How does a small protein grip a surface where greasy side chains lie among acidic ones and stretches of exposed backbone? It has to cover the nonpolar parts while giving the polar groups partners in place of water. That is the problem posed by this site on endoribonuclease YbeY from a Gemmatimonadota bacterium.

Target sequence: MWLILGRSLLDIQVNLGPYKGAPGLLLKQAIHQTLIEDGRTGEFSITLLGDQEMGELNARYLGRNAPTDVLAFSMGTTELPLGDVYVCVDQASRQAKEHEIPLDEELVRLVVHGALHVLGHDHPEDSDRFASPMFKLQERLVSQVFNHPE

Starting minibinder, 93 residues: MDVEAHMARRFLRYLERIFSPEEAREVLRDLRRIARRTDDPREVYRLFAKRLREDYGVELASPGDDGDDAELNARMFVTAVARFLDDEDARER

Structure prediction before any mutation:
């Protein structure tokens, strides 16, 4: 059992890097809402990267060169998750344009997706993922972030 | 951004929330010992998780049996901790 201060603390860090126009507060709210909805607490860092930096992570840790939109790492305990989420803004921009949605929405979606994986959610890798409980939860969270902004 | 340094600093801060300073140092020495025995990051992660559970009563998130996600997580964990241990050795000199 943590001390009251440690147990009640939600530590969400957002590192925008050169992407100063990105919606840092909204991304923080997305993690916060995900934790609340999942009934969890935890510590998260969100970091925005470009194609080059994301490609370097992929090559180093996955051994592949394909573009990746989000990578999520879990380093914590089941009682206090510690998650690092890396989002490729360049890839998110391409996907947002392709799907005709705002970039801010795509960034929120990717952050929620990464956070759900850190919290232990999973989905099928094929088209059946769109019917999965995780996908439905993800889309509800995205909707909540944009319908109840703080 | 130096991703490994970022993750290492976050992991250190996290350990200091869970353990006393003395325990955190002991936990890190255990991880270093395990990491020297094998170069397989999934094995390092599994042995470390076992050690934390048995010796400190702490349950790390399961490394999972899923291929790429579990391997990615293990590789990143080992790399970040190795970086952190190198930084700690430099400071203590």
């Amino acid at each position: 059992m943590w001390l009251i201060l440690g147990r009640s603390l939600l530590d969400i860090q957002v590192n925008l890097g050169p992407y100063k126009g990105a919606p840092g507060l909204l991304l923080k709210q997305a993690i916060h809402q995900t934790l609340i909805e999942d009934g969890r607490t935890g510590e998260f860092s969100i970091t925005l990267l470009g194609d080059q930096e994301m490609g370097e992570l992929n090559a180093r840790y996955l051994g592949r060169n394909a573009p990746t939109d989000v990578l999520a790492f879990s380093m914590g305990t089941t009682e206090l998750p510690l998650g690092d989420v890396y989002v490729c803004v360049d890839q998110a921009s391409r996907q947002a344009k392709e799907h005709e949605i705002p970039l801010d929405e795509e960034l929120v979606r990717l952050v929620v997706h990464g956070a759900l994986h850190v919290l232990g959610h999973d989905h099928p890798e094929d088209s059946d993922r769109f019917a999965s409980p995780m996908f439905k939860l993800q889309e509800r969270l995205v909707s909540q972030v944009f319908n109840h902004p703080e | 951004m130096d991703v490994e340094a970022h993750m290492a600093r976050r992991f250190l801060r996290y350990l200091e929330r869970i353990f006393s300073p003395e325990e955190a140092r002991e936990v890190l020495r255990d991880l270093r010992r395990i990491a020297r025995r094998t170069d397989d990051p999934r094995e390092v992660y599994r042995l470390f998780a076992k050690r934390l559970r048995e010796d400190y009563g702490v349950e790390l998130a399961s490394p999972g049996d899923d291929g790429d996600d579990a391997e990615l997580n293990a590789r990143m964990f080992v790399t970040a901790v190795a970086r952190f241990l190198d930084d700690e050795d430099a400071r203590e000199r």

Every structure and binding effect described here is a computational prediction, not a measurement. Each trial mutates the baseline, the best design so far, and its mutations carry forward only if they improve on it. Residues belong to the binder unless marked as the target's.

## Trial 1: Arg17 and Leu60

Arg17 forms a salt bridge with target Glu43, while Leu60 grazes the target loop from Met75 to Thr78. Is predicted binding worse after Arg17 to Val and Leu60 to Tyr?

Yes, it is worse. Val17 touches target Arg7, and Tyr60 lies against target Met75 and Gly76, hydrogen bonding to the former's backbone. The loop may accommodate tyrosine poorly, but neither mutation is tested alone.

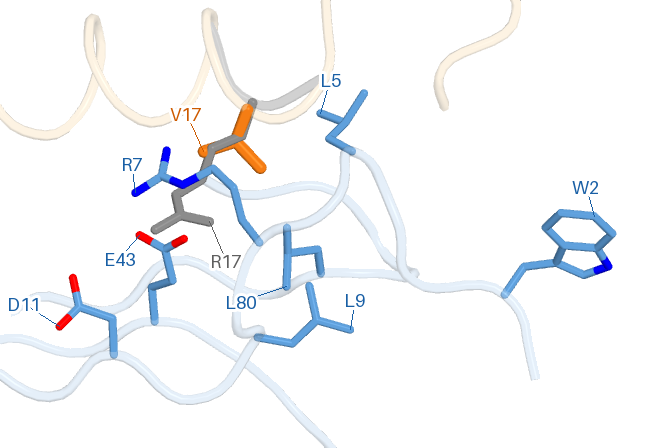
Arg17 to Val near target Arg7 and Glu43, with the old side chain gray, the new one orange and target residues blue. Dashes in these pictures mark polar contacts in a single prediction; the discussion ignores those that don't recur across predictions.

## Trial 2: Glu4 and Thr79

Glu4, in helix 1, pairs with target Arg60 and hydrogen bonds to target Tyr61, which Thr79 touches from helix 4. Is the predicted effect of Glu4 to Gln and Thr79 to Val on affinity positive, negative or null?

Null. Both retain their contacts with target Tyr61, suggesting that the lost salt bridge and threonine hydroxyl contribute little.

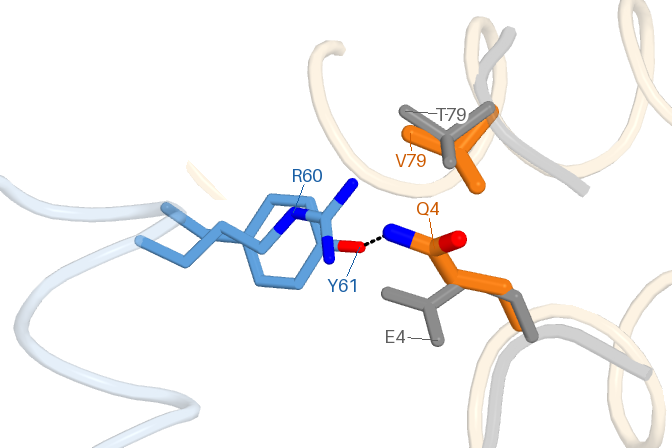
Glu4 to Gln and Thr79 to Val beside target Arg60 and Tyr61.

## Trial 3: Arg17 and Asp69

Arg17 pairs with target Glu43, and the loop residue Asp69 brushes target His117. Going by predicted binding, would I regret ordering Arg17 to Tyr with Asp69 to Glu?

Not really; it is about unchanged. Tyr17 rests on target Leu80, and Glu69 finds no lasting partner. The salt bridge seems dispensable.

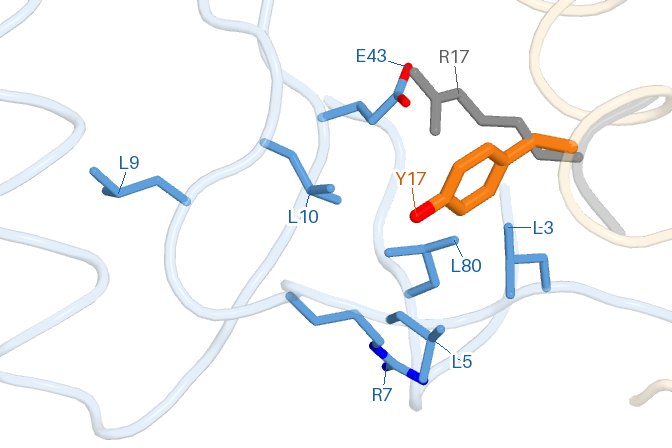
Arg17 to Tyr near target Glu43 and Leu80.

## Trial 4: Tyr14, Leu72 and Met76

Tyr14 nestles against target Gly76, Thr77, Leu80 and Leu82, hydrogen bonding to target Thr77 and Leu80. In helix 4, Leu72 and Met76 together cover target Tyr61, Leu62 and Phe73. Do Tyr14 to Phe, Leu72 to Glu and Met76 to Val weaken modelled binding?

Yes, they do. Phe14 loses the hydrogen bonds and Glu72 largely leaves the nonpolar patch, while Val76 stays on it. The missing hydroxyl, the charge beside a greasy surface, or both could be responsible.

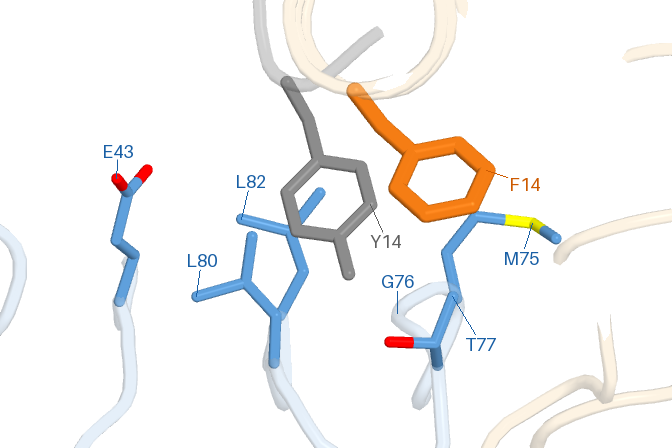
Tyr14 to Phe beside target Gly76, Thr77, Leu80 and Leu82.

## Trial 5: His6 and Met7

In helix 1, His6 hydrogen bonds to target Ser45, and Met7 sits against target Phe73, Met75 and Tyr86. What is the computed effect of His6 to Arg and Met7 to Ala on affinity?

Negative. Arg6 bonds to target Thr47 instead, and Ala7 reaches only target Met75. Alanine probably leaves a nonpolar space underfilled, though arginine may share the blame.

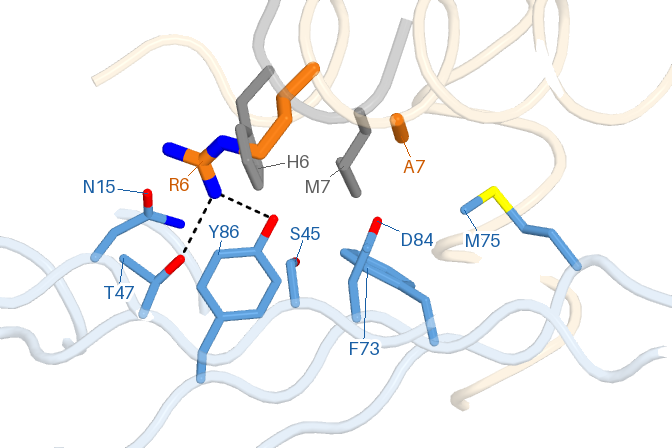
His6 to Arg and Met7 to Ala near target Ser45, Thr47, Phe73 and Met75.

## Trial 6: Arg10 and Ile18

Arg10, in helix 1, lies on target Ser45, pairs with target Asp84 and hydrogen bonds to the backbone of target Gly83. Ile18 has no steady target partner. Would I regret ordering Arg10 to His with Ile18 to Val?

Probably; predicted binding gets worse. His10 hydrogen bonds to target Asp84 but loses the salt bridge and backbone bond. Val18 remains out of contact, so the shorter, mostly neutral histidine is the likelier cause.

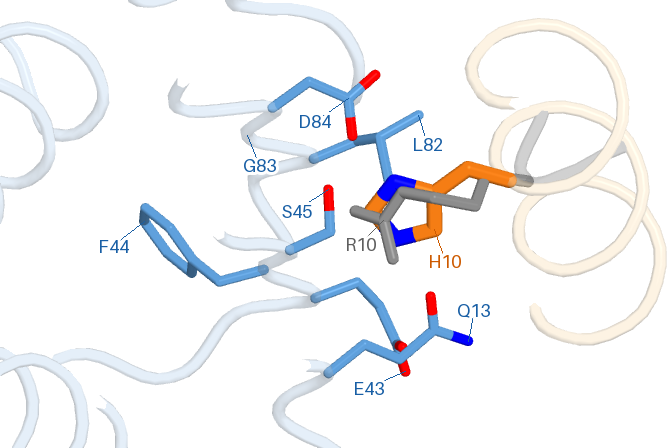
Arg10 to His beside target Ser45, Gly83 and Asp84.

## Trial 7: Arg17 and Asp68

Arg17 pairs with target Glu43, while the loop residue Asp68 skims target Leu62. Is the design expected to bind worse than the baseline after Arg17 to His and Asp68 to Tyr?

No, about the same. His17 touches target Leu9, and Tyr68 meets target Ala72 and His117. New contacts apparently need not bring a net gain.

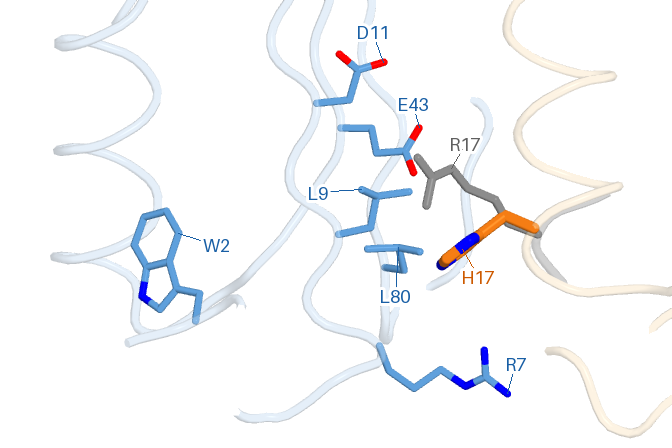
Arg17 to His near target Leu9 and Glu43.

## Trial 8: Tyr14 and Asp66

Tyr14 hydrogen bonds to target Thr77 and Leu80, while the loop residue Asp66 sits near the like charge of target Asp122. Which way, if any, do Tyr14 to Lys and Asp66 to Ser move predicted affinity?

Down. Lys14 pairs with target Glu43 and touches target Leu80, but loses tyrosine's hydrogen bonds and much of its packing. Ser66 only grazes target Asp122, which Asp69 now approaches. A salt bridge seems a poor substitute for the ring's fit.

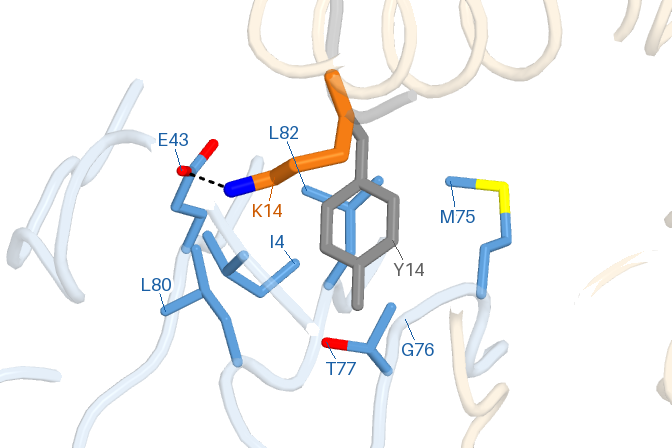
Tyr14 to Lys near target Glu43, Thr77 and Leu80.

## Trial 9: Met7 and Asp66

Met7 contacts target Phe73, Met75 and Tyr86, and Asp66 neighbors target Asp122. Is Met7 to Leu with Asp66 to Ser an order I would regret?

Not really; modelled binding hardly changes. Leu7 meets target Phe73 and Asp84, His6 gains a hydrogen bond to that aspartate, and Ser66 has no steady partner. Leucine plausibly supplies the bulk that alanine lacks.

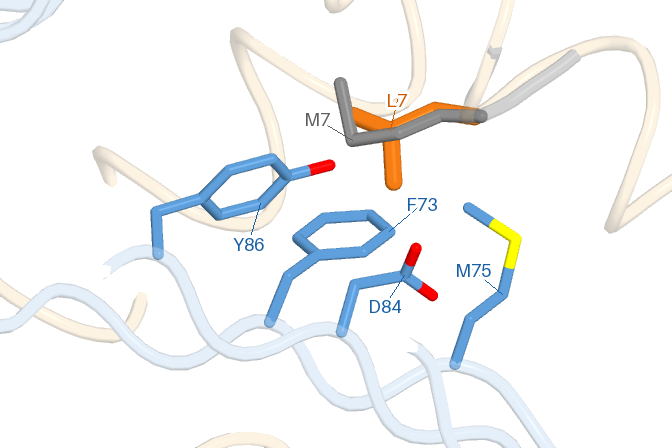
Met7 to Leu among target Phe73, Met75, Asp84 and Tyr86.

## Trial 10: Glu4, His6 and Leu60

Glu4 engages target Arg60 and Tyr61, His6 bonds to target Ser45, and Leu60 brushes the loop around target Gly76. Is computed binding worse after Glu4 to Asp, His6 to Asn and Leu60 to Tyr?

Yes, it is worse. Asp4 keeps the polar bonds but no longer rests on target Tyr61, Asn6 loses the hydrogen bond, and Tyr60 presses on target Met75 and Gly76. Sharing Tyr60 with trial 1 casts suspicion on that residue without isolating it.

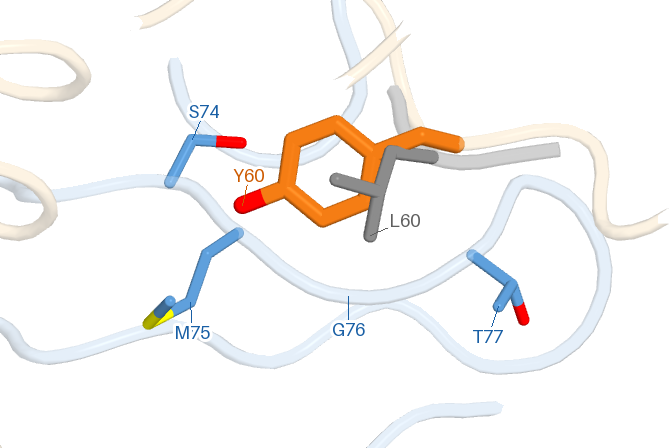
Leu60 to Tyr beside target Met75 and Gly76.

## Trial 11: Met1, Ile18 and Glu59

Met1 touches target Asn15 and Thr47, and its backbone bonds to target Glu53. Glu59 shares a backbone hydrogen bond with target Thr78, while Ile18 lacks a steady partner. Is the predicted effect of Met1 to Phe, Ile18 to Leu and Glu59 to Ala positive, negative or null?

Null. Phe1 adds contact with target Leu49, Leu18 stays clear, and both hydrogen bonds disappear. They may matter little, or the added packing may offset them.

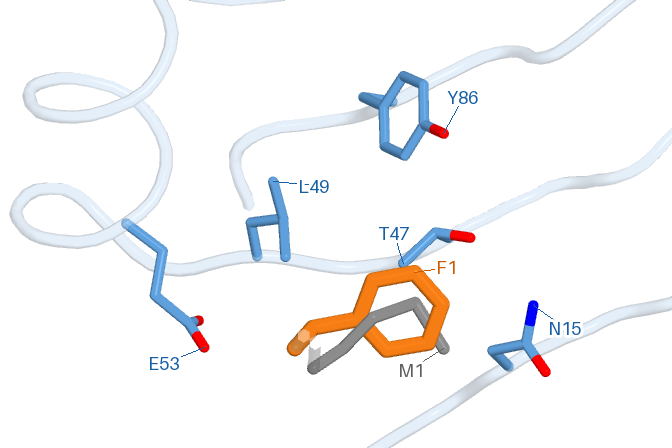
Met1 to Phe near target Asn15, Thr47 and Leu49.

## Trial 12: Arg10 and Asp68

Arg10 bonds to target Gly83 and Asp84, and Asp68 lightly touches target Leu62. Would I regret ordering Arg10 to Glu with Asp68 to Ser?

Very probably; predicted binding gets far worse. Glu10 retains only the contact with target Ser45, and Ser68 has no steady partner. Reversing the charge near target Asp84 likely turns attraction into repulsion, which fits the smaller loss with histidine.

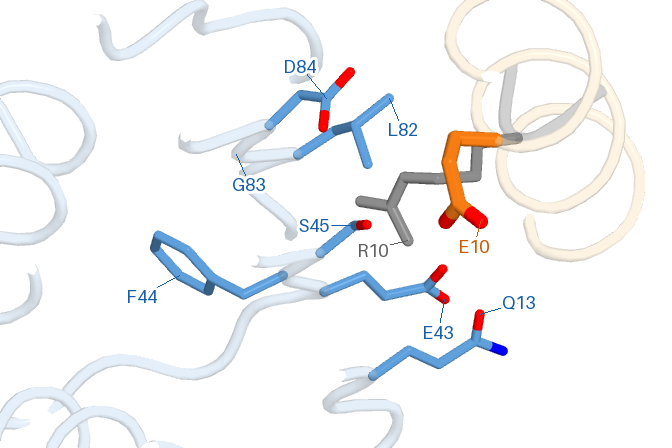
Arg10 to Glu beside target Ser45, Gly83 and Asp84.

## Trial 13: Glu4 and Asp66

Glu4 bonds to target Arg60 and Tyr61, and Asp66 lies close to target Asp122. What effect are Glu4 to Leu and Asp66 to Ala expected to have on affinity?

Positive, and both mutations enter the baseline. Leu4 lies against target Tyr61, while Ala66 makes no lasting contact. Nonpolar cover for the ring and relief of repulsion may both help, although removing the same charge in trial 9 brings no net gain.

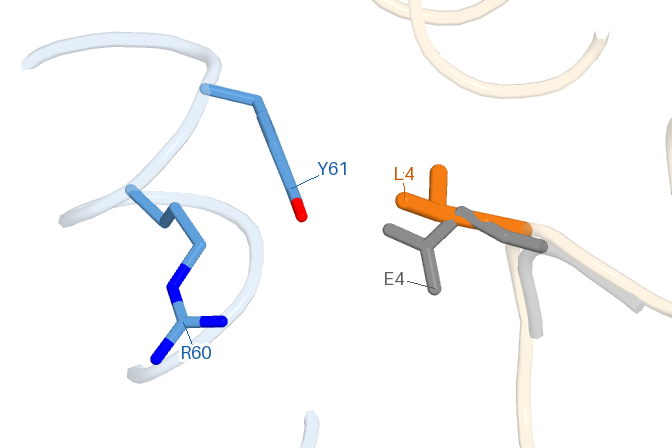
Glu4 to Leu beside target Arg60 and Tyr61.

## Trial 14: Ile18, Gly64 and Asp68

In this baseline, Ile18 grazes target Thr77, and the loop residues Gly64 and Asp68 have no steady target partners. Is predicted binding worse after Ile18 to Leu, Gly64 to Ala and Asp68 to Val?

No, it is better, and all three carry forward. Val68 rests on target His117, and the backbones of Ala66 and Gly67 gain hydrogen bonds to target Gly120 and His117, respectively. The less acidic loop seems to settle onto the target. Leu18 and Ala64 make no steady contact but could help indirectly.

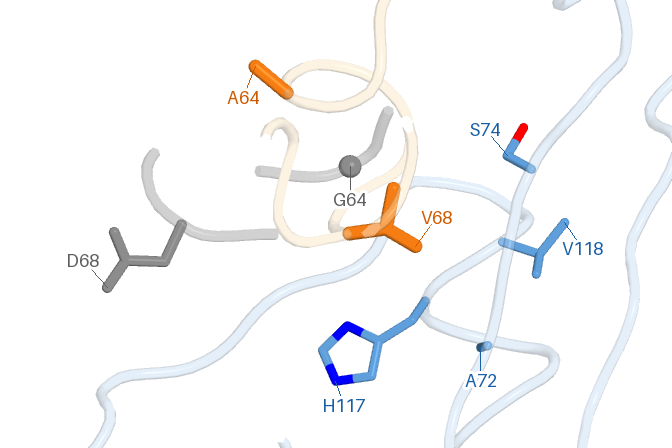
Asp68 to Val and Gly64 to Ala near target His117 and Val118, with the old binder laid onto the new pose.

## Trial 15: Tyr14, Arg17 and Met76

Tyr14 bonds to target Thr77 and Leu80, Arg17 pairs with target Glu43, and Met76 covers target Tyr61, Leu62 and Phe73. Would I regret ordering Tyr14 to Trp, Arg17 to Gly and Met76 to Val?

Not really; computed binding is about the same, so the baseline stands. Trp14 fits the same loop and keeps the bond to the backbone of target Leu80. Gly17 loses the salt bridge, and Val76 still meets target Tyr61 and Phe73. Tryptophan probably serves because, like tyrosine, it is an aromatic hydrogen bond donor.

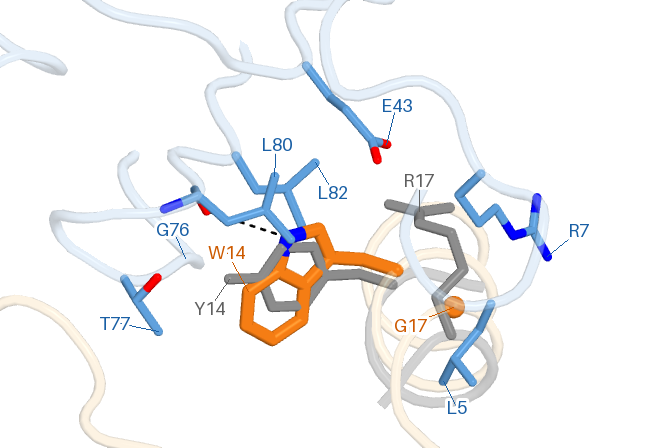
Tyr14 to Trp and Arg17 to Gly near target Glu43, Thr77 and Leu80.

## What this target wants

The best design comes from trial 14 and is predicted to bind far better than the start. It carries Glu4 to Leu, Ile18 to Leu, Gly64 to Ala, Asp66 to Ala and Asp68 to Val.

Final sequence: MDVLAHMARRFLRYLERLFSPEEAREVLRDLRRIARRTDDPREVYRLFAKRLREDYGVELASPADAGVDAELNARMFVTAVARFLDDEDARER

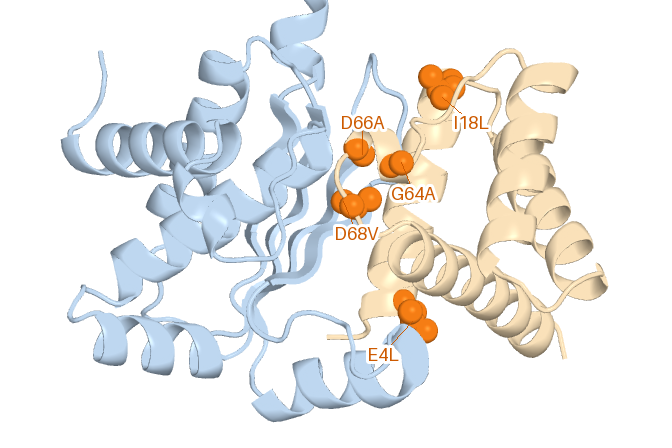
The final complex, with the target pale blue, the binder pale orange and side chains that differ from the start as orange spheres.

Because the mutations come in groups, preferences at single positions are inferences. In helix 1, the predictions favor arginine at 10 facing target Asp84, an aromatic hydrogen bond donor at 14 beside target Leu80, and methionine or leucine at 7 against target Phe73. They also favor nonpolar residues at 4, 72 and 76 around target Tyr61 and Leu62, and small nonpolar ones at 64, 66 and 68, in the loop that meets target His117 and Gly120. Positions 1, 17, 59 and 79 appear more tolerant.

The predictions argue most strongly against an acid at 10. They also discourage histidine there, alanine at 7, lysine or phenylalanine at 14, tyrosine at 60 and glutamate at 72.